# An antibody interface with a Ralstonia ferredoxin

The target is the ferredoxin component of the naphthalene 1,2-dioxygenase/salicylate 5-hydroxylase systems of Ralstonia sp. Its site consists mostly of strands and loops, mixing acidic, polar and hydrophobic side chains.

Target sequence: MTQNWIDAACLDDIPEGDVVGVKVNGKEIALYEVEGEIYATDNLCTHGAARMSDGFLEGREIECPLHQGRFDVCTGKALCTPLTKDIKTYPVKIENMRVMLKME

Starting antibody Fv: VH: EVQLVQSGAEVKKPGSSVKVSCKASGGTSKYYINSWVRQAPGQGLEWMGGIYSILGIINYAQKFQGRVTITADESTSTAYMELSSLRSEDTAVYYCARIERKFKKDSVSWGQGTLVTVSS VL: NFMLTQPHSVSESPGKTVTISCTRSSGDIGGNYVYWYQQRPGSAPTTVIYRNDKRPSGVPDRFSGSIDSSSNSASLTISGLKTEDEADYYCQSLDSDLLQDVFGGGTKLTVL

HC and LC mark the antibody's heavy and light chains, and residues without a chain label belong to the target. Numbering is sequential along each chain, without an antibody scheme. Every structure here is modeled, and every binding outcome is a prediction rather than a measurement. Each mutant is made from, and compared with, the running best, initially the starting design.

## The heavy-chain loops and the strands around F56

The mutant with HC K102→H, HC K104→R and LC R51→Q is predicted to be a compromised binder. HC 104 trades its salt bridge with E61 for one with E58 and loses its backbone hydrogen bond to E63. Neutral LC Q51 gives up the salt bridge to E63, while HC 102 stays peripheral. The pose shifts, plausibly because both links to E63 are gone.

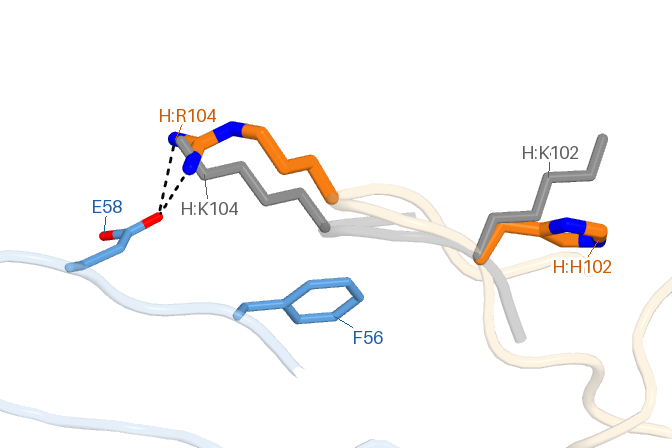
HC K104→R and HC K102→H near F56 and E58, with the old binder overlaid on the new pose, old side chains gray, new ones orange and target residues blue. Each close-up shows one of several predicted models, with close polar atoms joined by dashes; the text goes by what most predictions agree on, which may be fewer bonds.

Under HC R101→S, LC G31→L and LC Y33→V, predicted binding is about the same. The short serine loses arginine's hydrogen bonds to the P65 and L66 backbone, and valine loses tyrosine's packing against Q68 and L83. In the shifted pose, LC L31 meets L79 and HC K30 pairs with D54, which may compensate.

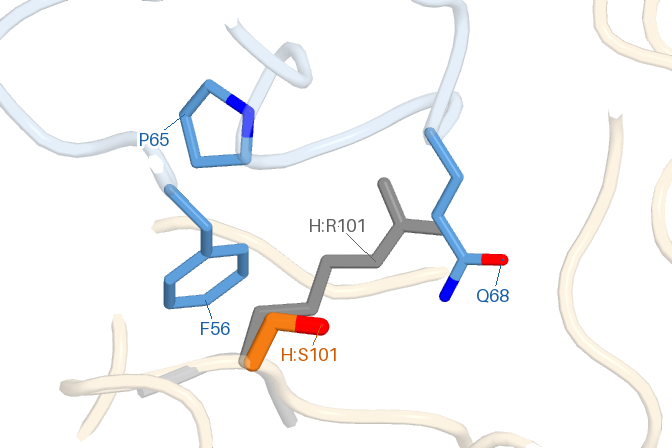
HC R101→S beside F56, P65 and Q68, with the old binder overlaid.

The predicted effect of HC Y31→I, HC I54→M and HC F103→H on binding is strongly negative. The original residues cover D54, F56 and P65, with HC F103 also lying across E58, E61, E63 and R70. Polar histidine may replace that phenyl ring poorly, but the mutant cannot be placed reliably enough to tell.

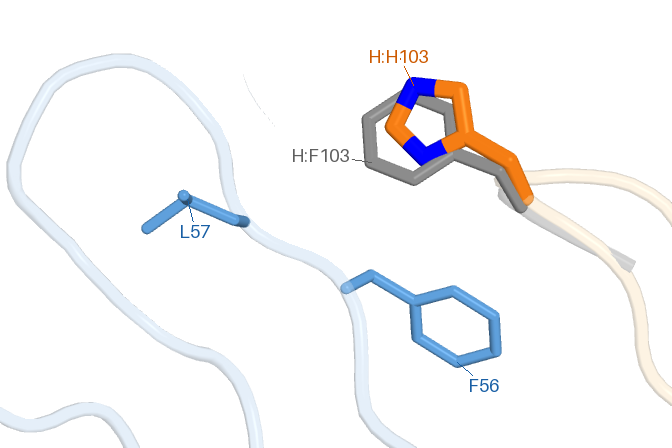
HC F103→H near F56 and L57, with the old binder overlaid.

The mutant with HC K104→Y, LC Y33→T and LC S96→T is modeled as roughly equivalent to the running best. HC Y104 loses the E61 salt bridge but keeps the backbone bond to E63. LC T33 hydrogen-bonds to Q68 as LC Y35 stops doing so, and LC T96 rests against L66 and H67. Gains and losses appear to cancel.

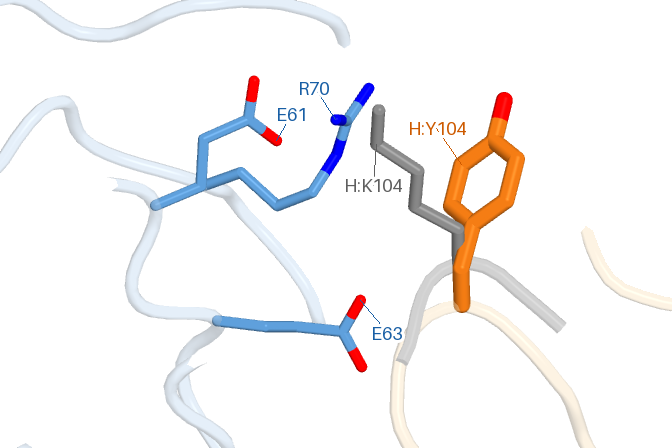
HC K104→Y with E61, E63 and R70.

Under LC D28→Y, LC Y33→T and LC R51→K, predicted binding is worse. LC 28 leaves P82, and LC 33 leaves L83 while gaining a hydrogen bond to E63. LC K51 keeps the E63 salt bridge but sits near the similarly positive R70. The antibody docks differently, perhaps reflecting the lost hold on P82 and L83.

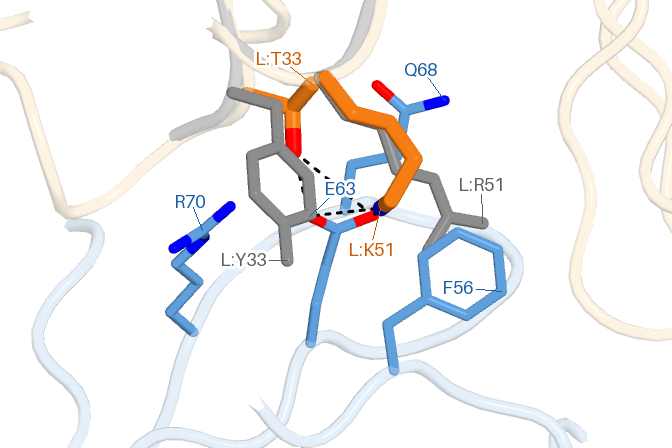
LC Y33→T and LC R51→K among F56, E63, Q68 and R70, with the old binder overlaid.

The computed effect of HC R101→S, HC K104→W and LC Y33→F is strongly negative. These changes remove the side chains that bond to P65, L66 and E61, along with a tyrosine hydroxyl. No dependable pose emerges, and since HC S101 also appears in a neutral mutant, it cannot simply take the blame.

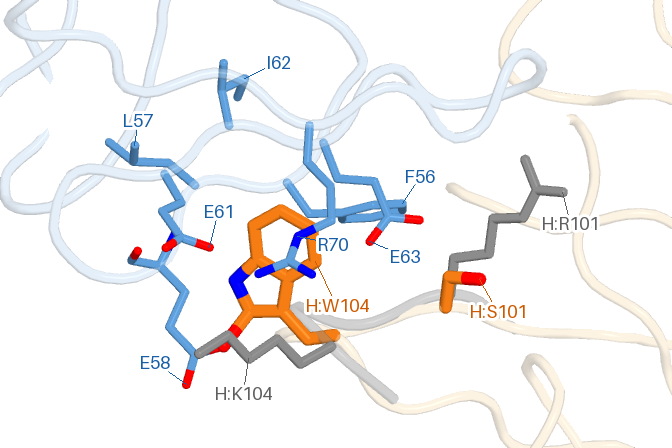
HC K104→W and HC R101→S near F56, E61, E63 and R70, with the old binder overlaid.

The mutant with HC R101→L, HC K104→E and LC S96→H is predicted to bind about as well as the running best. Leucine preserves packing against F56 and Q68 without arginine's hydrogen bonds. Glutamate switches the salt bridge from E61 to R70 and retains the backbone bond to E63, suggesting that either charge can find a partner here. LC H96 settles against H67.

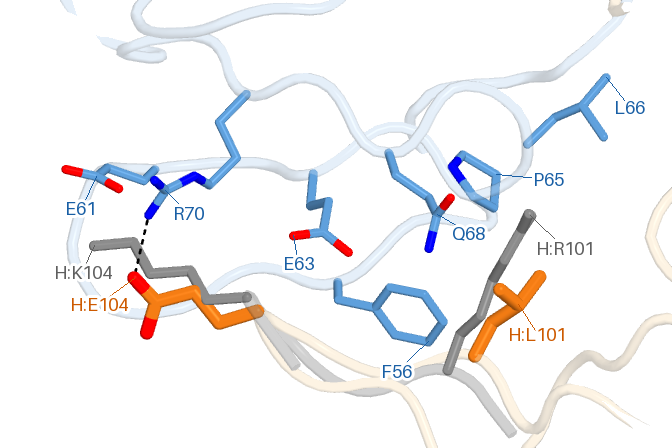
HC R101→L and HC K104→E with F56, E63, Q68 and R70.

## The first loop of each chain and the L83 edge

Under HC K30→R, HC Y31→I and LC G30→R, predicted binding is better. Where glycine only grazes the target, LC R30 lies against L83 and makes a backbone-to-backbone hydrogen bond with it. HC I31 keeps F56 and exchanges D54 for P65, a sensible match for a nonpolar side chain. HC R30 just reaches D54, and LC Y33 moves from L83 to T81 and P82. No single change can be credited, and all three enter the running best.

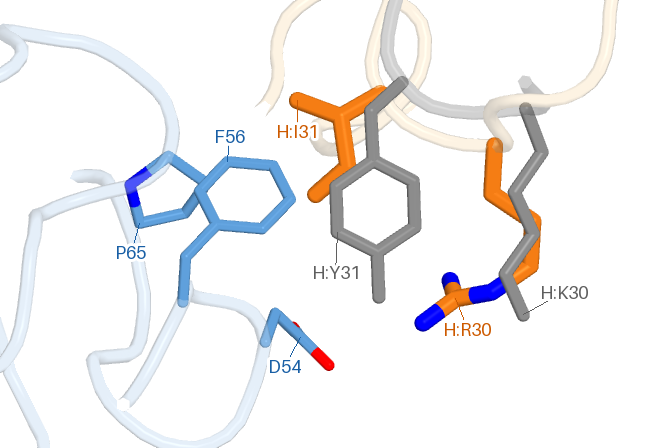
HC Y31→I and HC K30→R beside D54, F56 and P65.

The predicted effect of HC R101→N, LC G31→S and LC Y33→T is negative. Asparagine retains F56 but loses the hydrogen bonds to P65, L66 and Q68. Threonine bonds to Q68 but gives up T81 and P82, while serine makes only glancing contacts. LC R30 also loses its bond to L83, so two regions seem to loosen together.

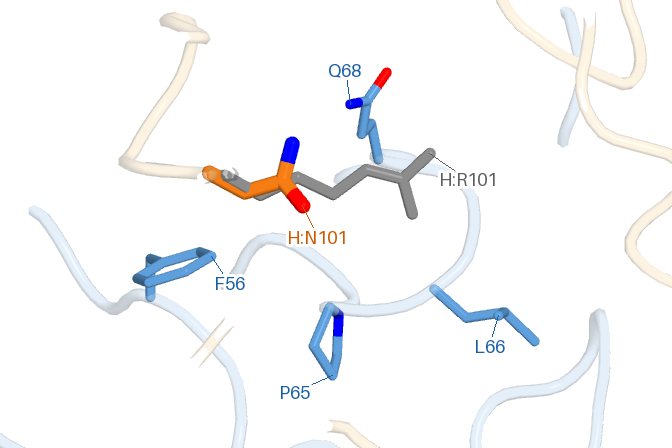
HC R101→N with F56, P65, L66 and Q68.

## The tip of CDR-H3

The mutant with HC R101→T, HC K102→V and LC N32→M is modeled as a severely compromised binder. Of the replaced residues, only HC R101 has substantial contacts, reaching F56, P65, L66 and Q68. Their loss may contribute, but the new pose is too uncertain to explain the drop.

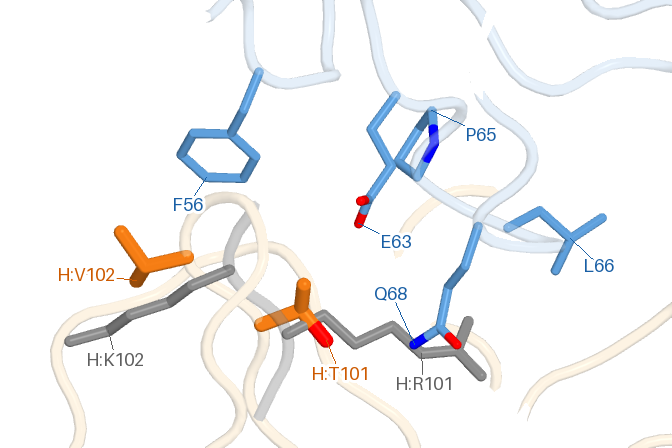
HC R101→T and HC K102→V near F56, E63, P65, L66 and Q68.

Under HC L55→M, HC K102→M and HC F103→D, computed binding is worse. HC 55 moves from A50 to A49, and HC 102 remains marginal. Aspartate abandons the phenyl ring's broad footprint and lands near D18, another negative charge. The pose shifts and HC R101 loses its bonds to P65 and L66, suggesting that the ring helps position the loop.

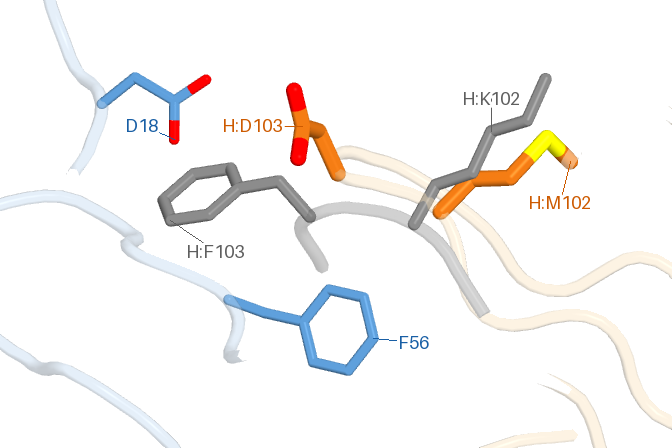
HC F103→D and HC K102→M near D18 and F56, with the old binder overlaid.

The predicted effect of HC I31→F, HC K102→V and HC F103→R is strongly negative. A bulkier ring replaces the isoleucine against F56 and P65, and a flexible cation replaces the ring across the strands. Arginine might seem suited to the nearby glutamates, but the model offers no trustworthy pose to show such pairing.

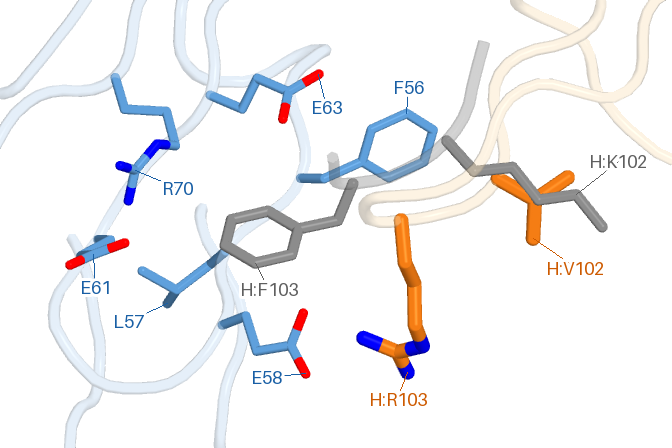
HC F103→R and HC K102→V with F56, E58, E61, E63 and R70.

The mutant with HC K102→L, HC F103→P and LC R30→G is predicted to be a weaker binder. Neither new heavy-chain residue holds a lasting contact, and the return to glycine removes the packing and hydrogen bond at L83. The pose shifts, probably because contacts on both the strands and that loop disappear.

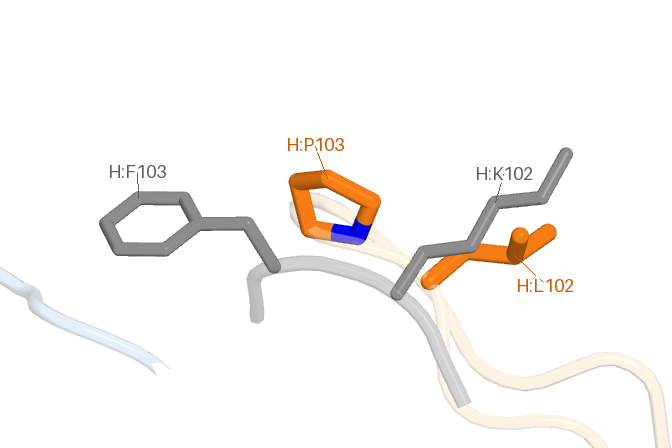
HC F103→P and HC K102→L, with the old binder overlaid and no target residue near enough to draw.

Under HC K102→G, HC K104→G and LC L99→D, predicted binding is slightly better. HC G102 remains peripheral. HC G104 loses the E61 salt bridge, but also sheds a positive charge near R70 and keeps the E63 bond, which needs only backbone. LC D99 trades packing against L66 for a hydrogen bond to H67, while HC Y52 takes up L66. These exchanges may account for the small gain, and all three changes carry forward.

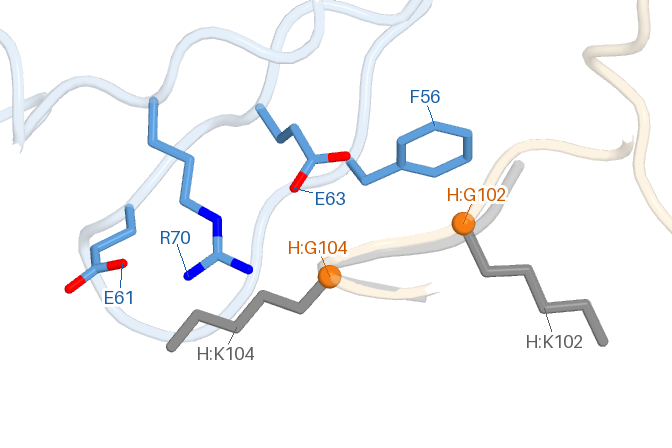
HC K104→G and HC K102→G beside F56, E61, E63 and R70.

The computed effect of HC I31→N, HC F103→K and HC G104→E is strongly negative. Asparagine leaves F56 and P65 for D54. Lysine keeps F56 but pairs with D18 in a shifted pose, and HC E104 loses the E63 bond. Glutamate is tolerated there in an earlier mutant that retains HC F103, so losing the ring is a likelier cause.

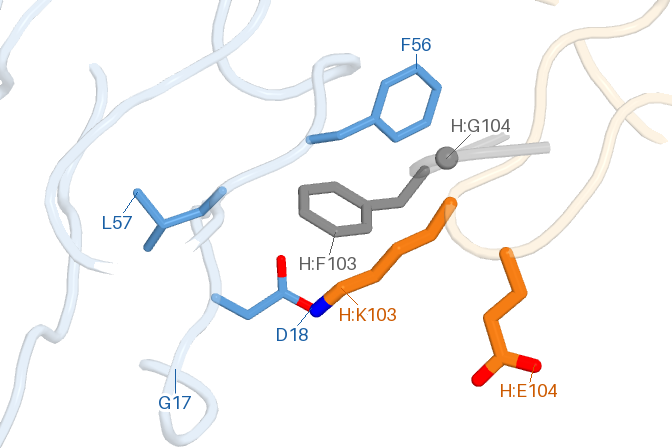
HC F103→K and HC G104→E near G17, D18, F56 and L57, with the old binder overlaid.

## The rim around H47 and D54

The mutant with HC V108→I, LC G31→V and LC S96→Q is predicted to be an improved binder. LC V31 supplies a hydrophobic side chain against L83, which glycine only brushes. LC Q96 keeps serine's contact with H47 and adds a hydrogen bond, plausibly through its longer reach. HC 108 has no stable target contact before or after. All three changes join the running best.

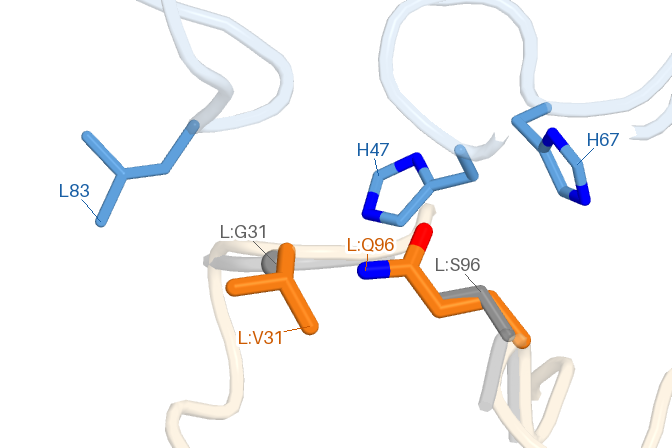
LC S96→Q and LC G31→V with H47, H67 and L83.

Under HC L55→W, HC G104→H and LC Y33→S, predicted binding is far worse. Tryptophan adds a hydrogen bond to D54, and histidine adds one to R70. However, LC S33 bonds to Q68 while giving up T81 and P82, and both HC R101 and LC R30 lose their bonds to the target backbone. The local gains apparently cannot offset these wider losses.

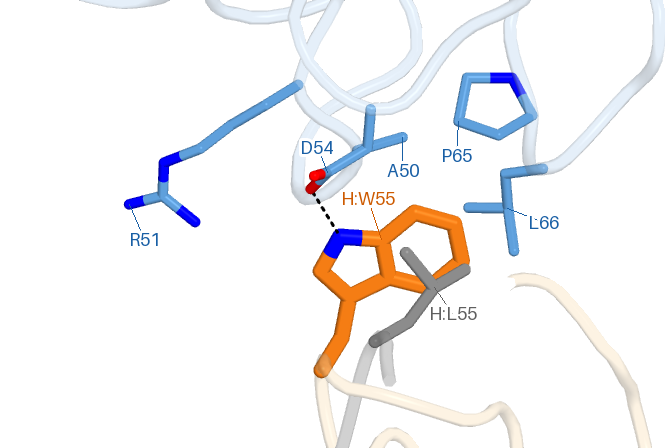
HC L55→W among target residues A50, R51, D54, P65 and L66.

## The interface as a whole

The overall best design carries HC K30→R, HC Y31→I, HC K102→G, HC K104→G, HC V108→I, LC G30→R, LC G31→V, LC S96→Q and LC L99→D. Its predicted binding is far better than that of the start, with moderate confidence in the modeled interface.

Final sequence: VH: EVQLVQSGAEVKKPGSSVKVSCKASGGTSRIYINSWVRQAPGQGLEWMGGIYSILGIINYAQKFQGRVTITADESTSTAYMELSSLRSEDTAVYYCARIERGFGKDSISWGQGTLVTVSS VL: NFMLTQPHSVSESPGKTVTISCTRSSGDIRVNYVYWYQQRPGSAPTTVIYRNDKRPSGVPDRFSGSIDSSSNSASLTISGLKTEDEADYYCQSLDQDLDQDVFGGGTKLTVL

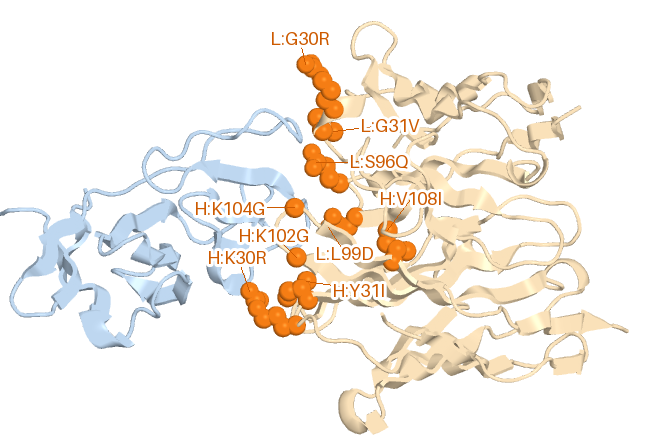
The final complex, with the target pale blue, the antibody pale orange and side chains that differ from the start as orange spheres.

The predictions favor a phenyl ring at HC 103, spanning F56 and the charged strand residues. Every mutant replacing it fares worse, although each carries other changes too. They also favor arginine at HC 101 for bonding to the P65 and L66 backbone, though leucine and serine are tolerated in some combinations. At HC 104 glycine suffices, since its backbone reaches E63, which LC R51 also holds through a salt bridge.

Around this center, the favored design places hydrophobic HC I31 and LC V31 against F56 and L83, and the LC Y33 ring over T81 and P82. Hydrogen bonds join HC R30 to the D54 and G55 backbone, LC R30 to L83, HC D106 and LC Y35 to Q68, and polar LC Q96 and LC D99 to H47 and H67. The predictions argue against trading the HC F103 ring for a charge, releasing both links to E63, or adding bulky contacts at the expense of existing bonds to the target backbone.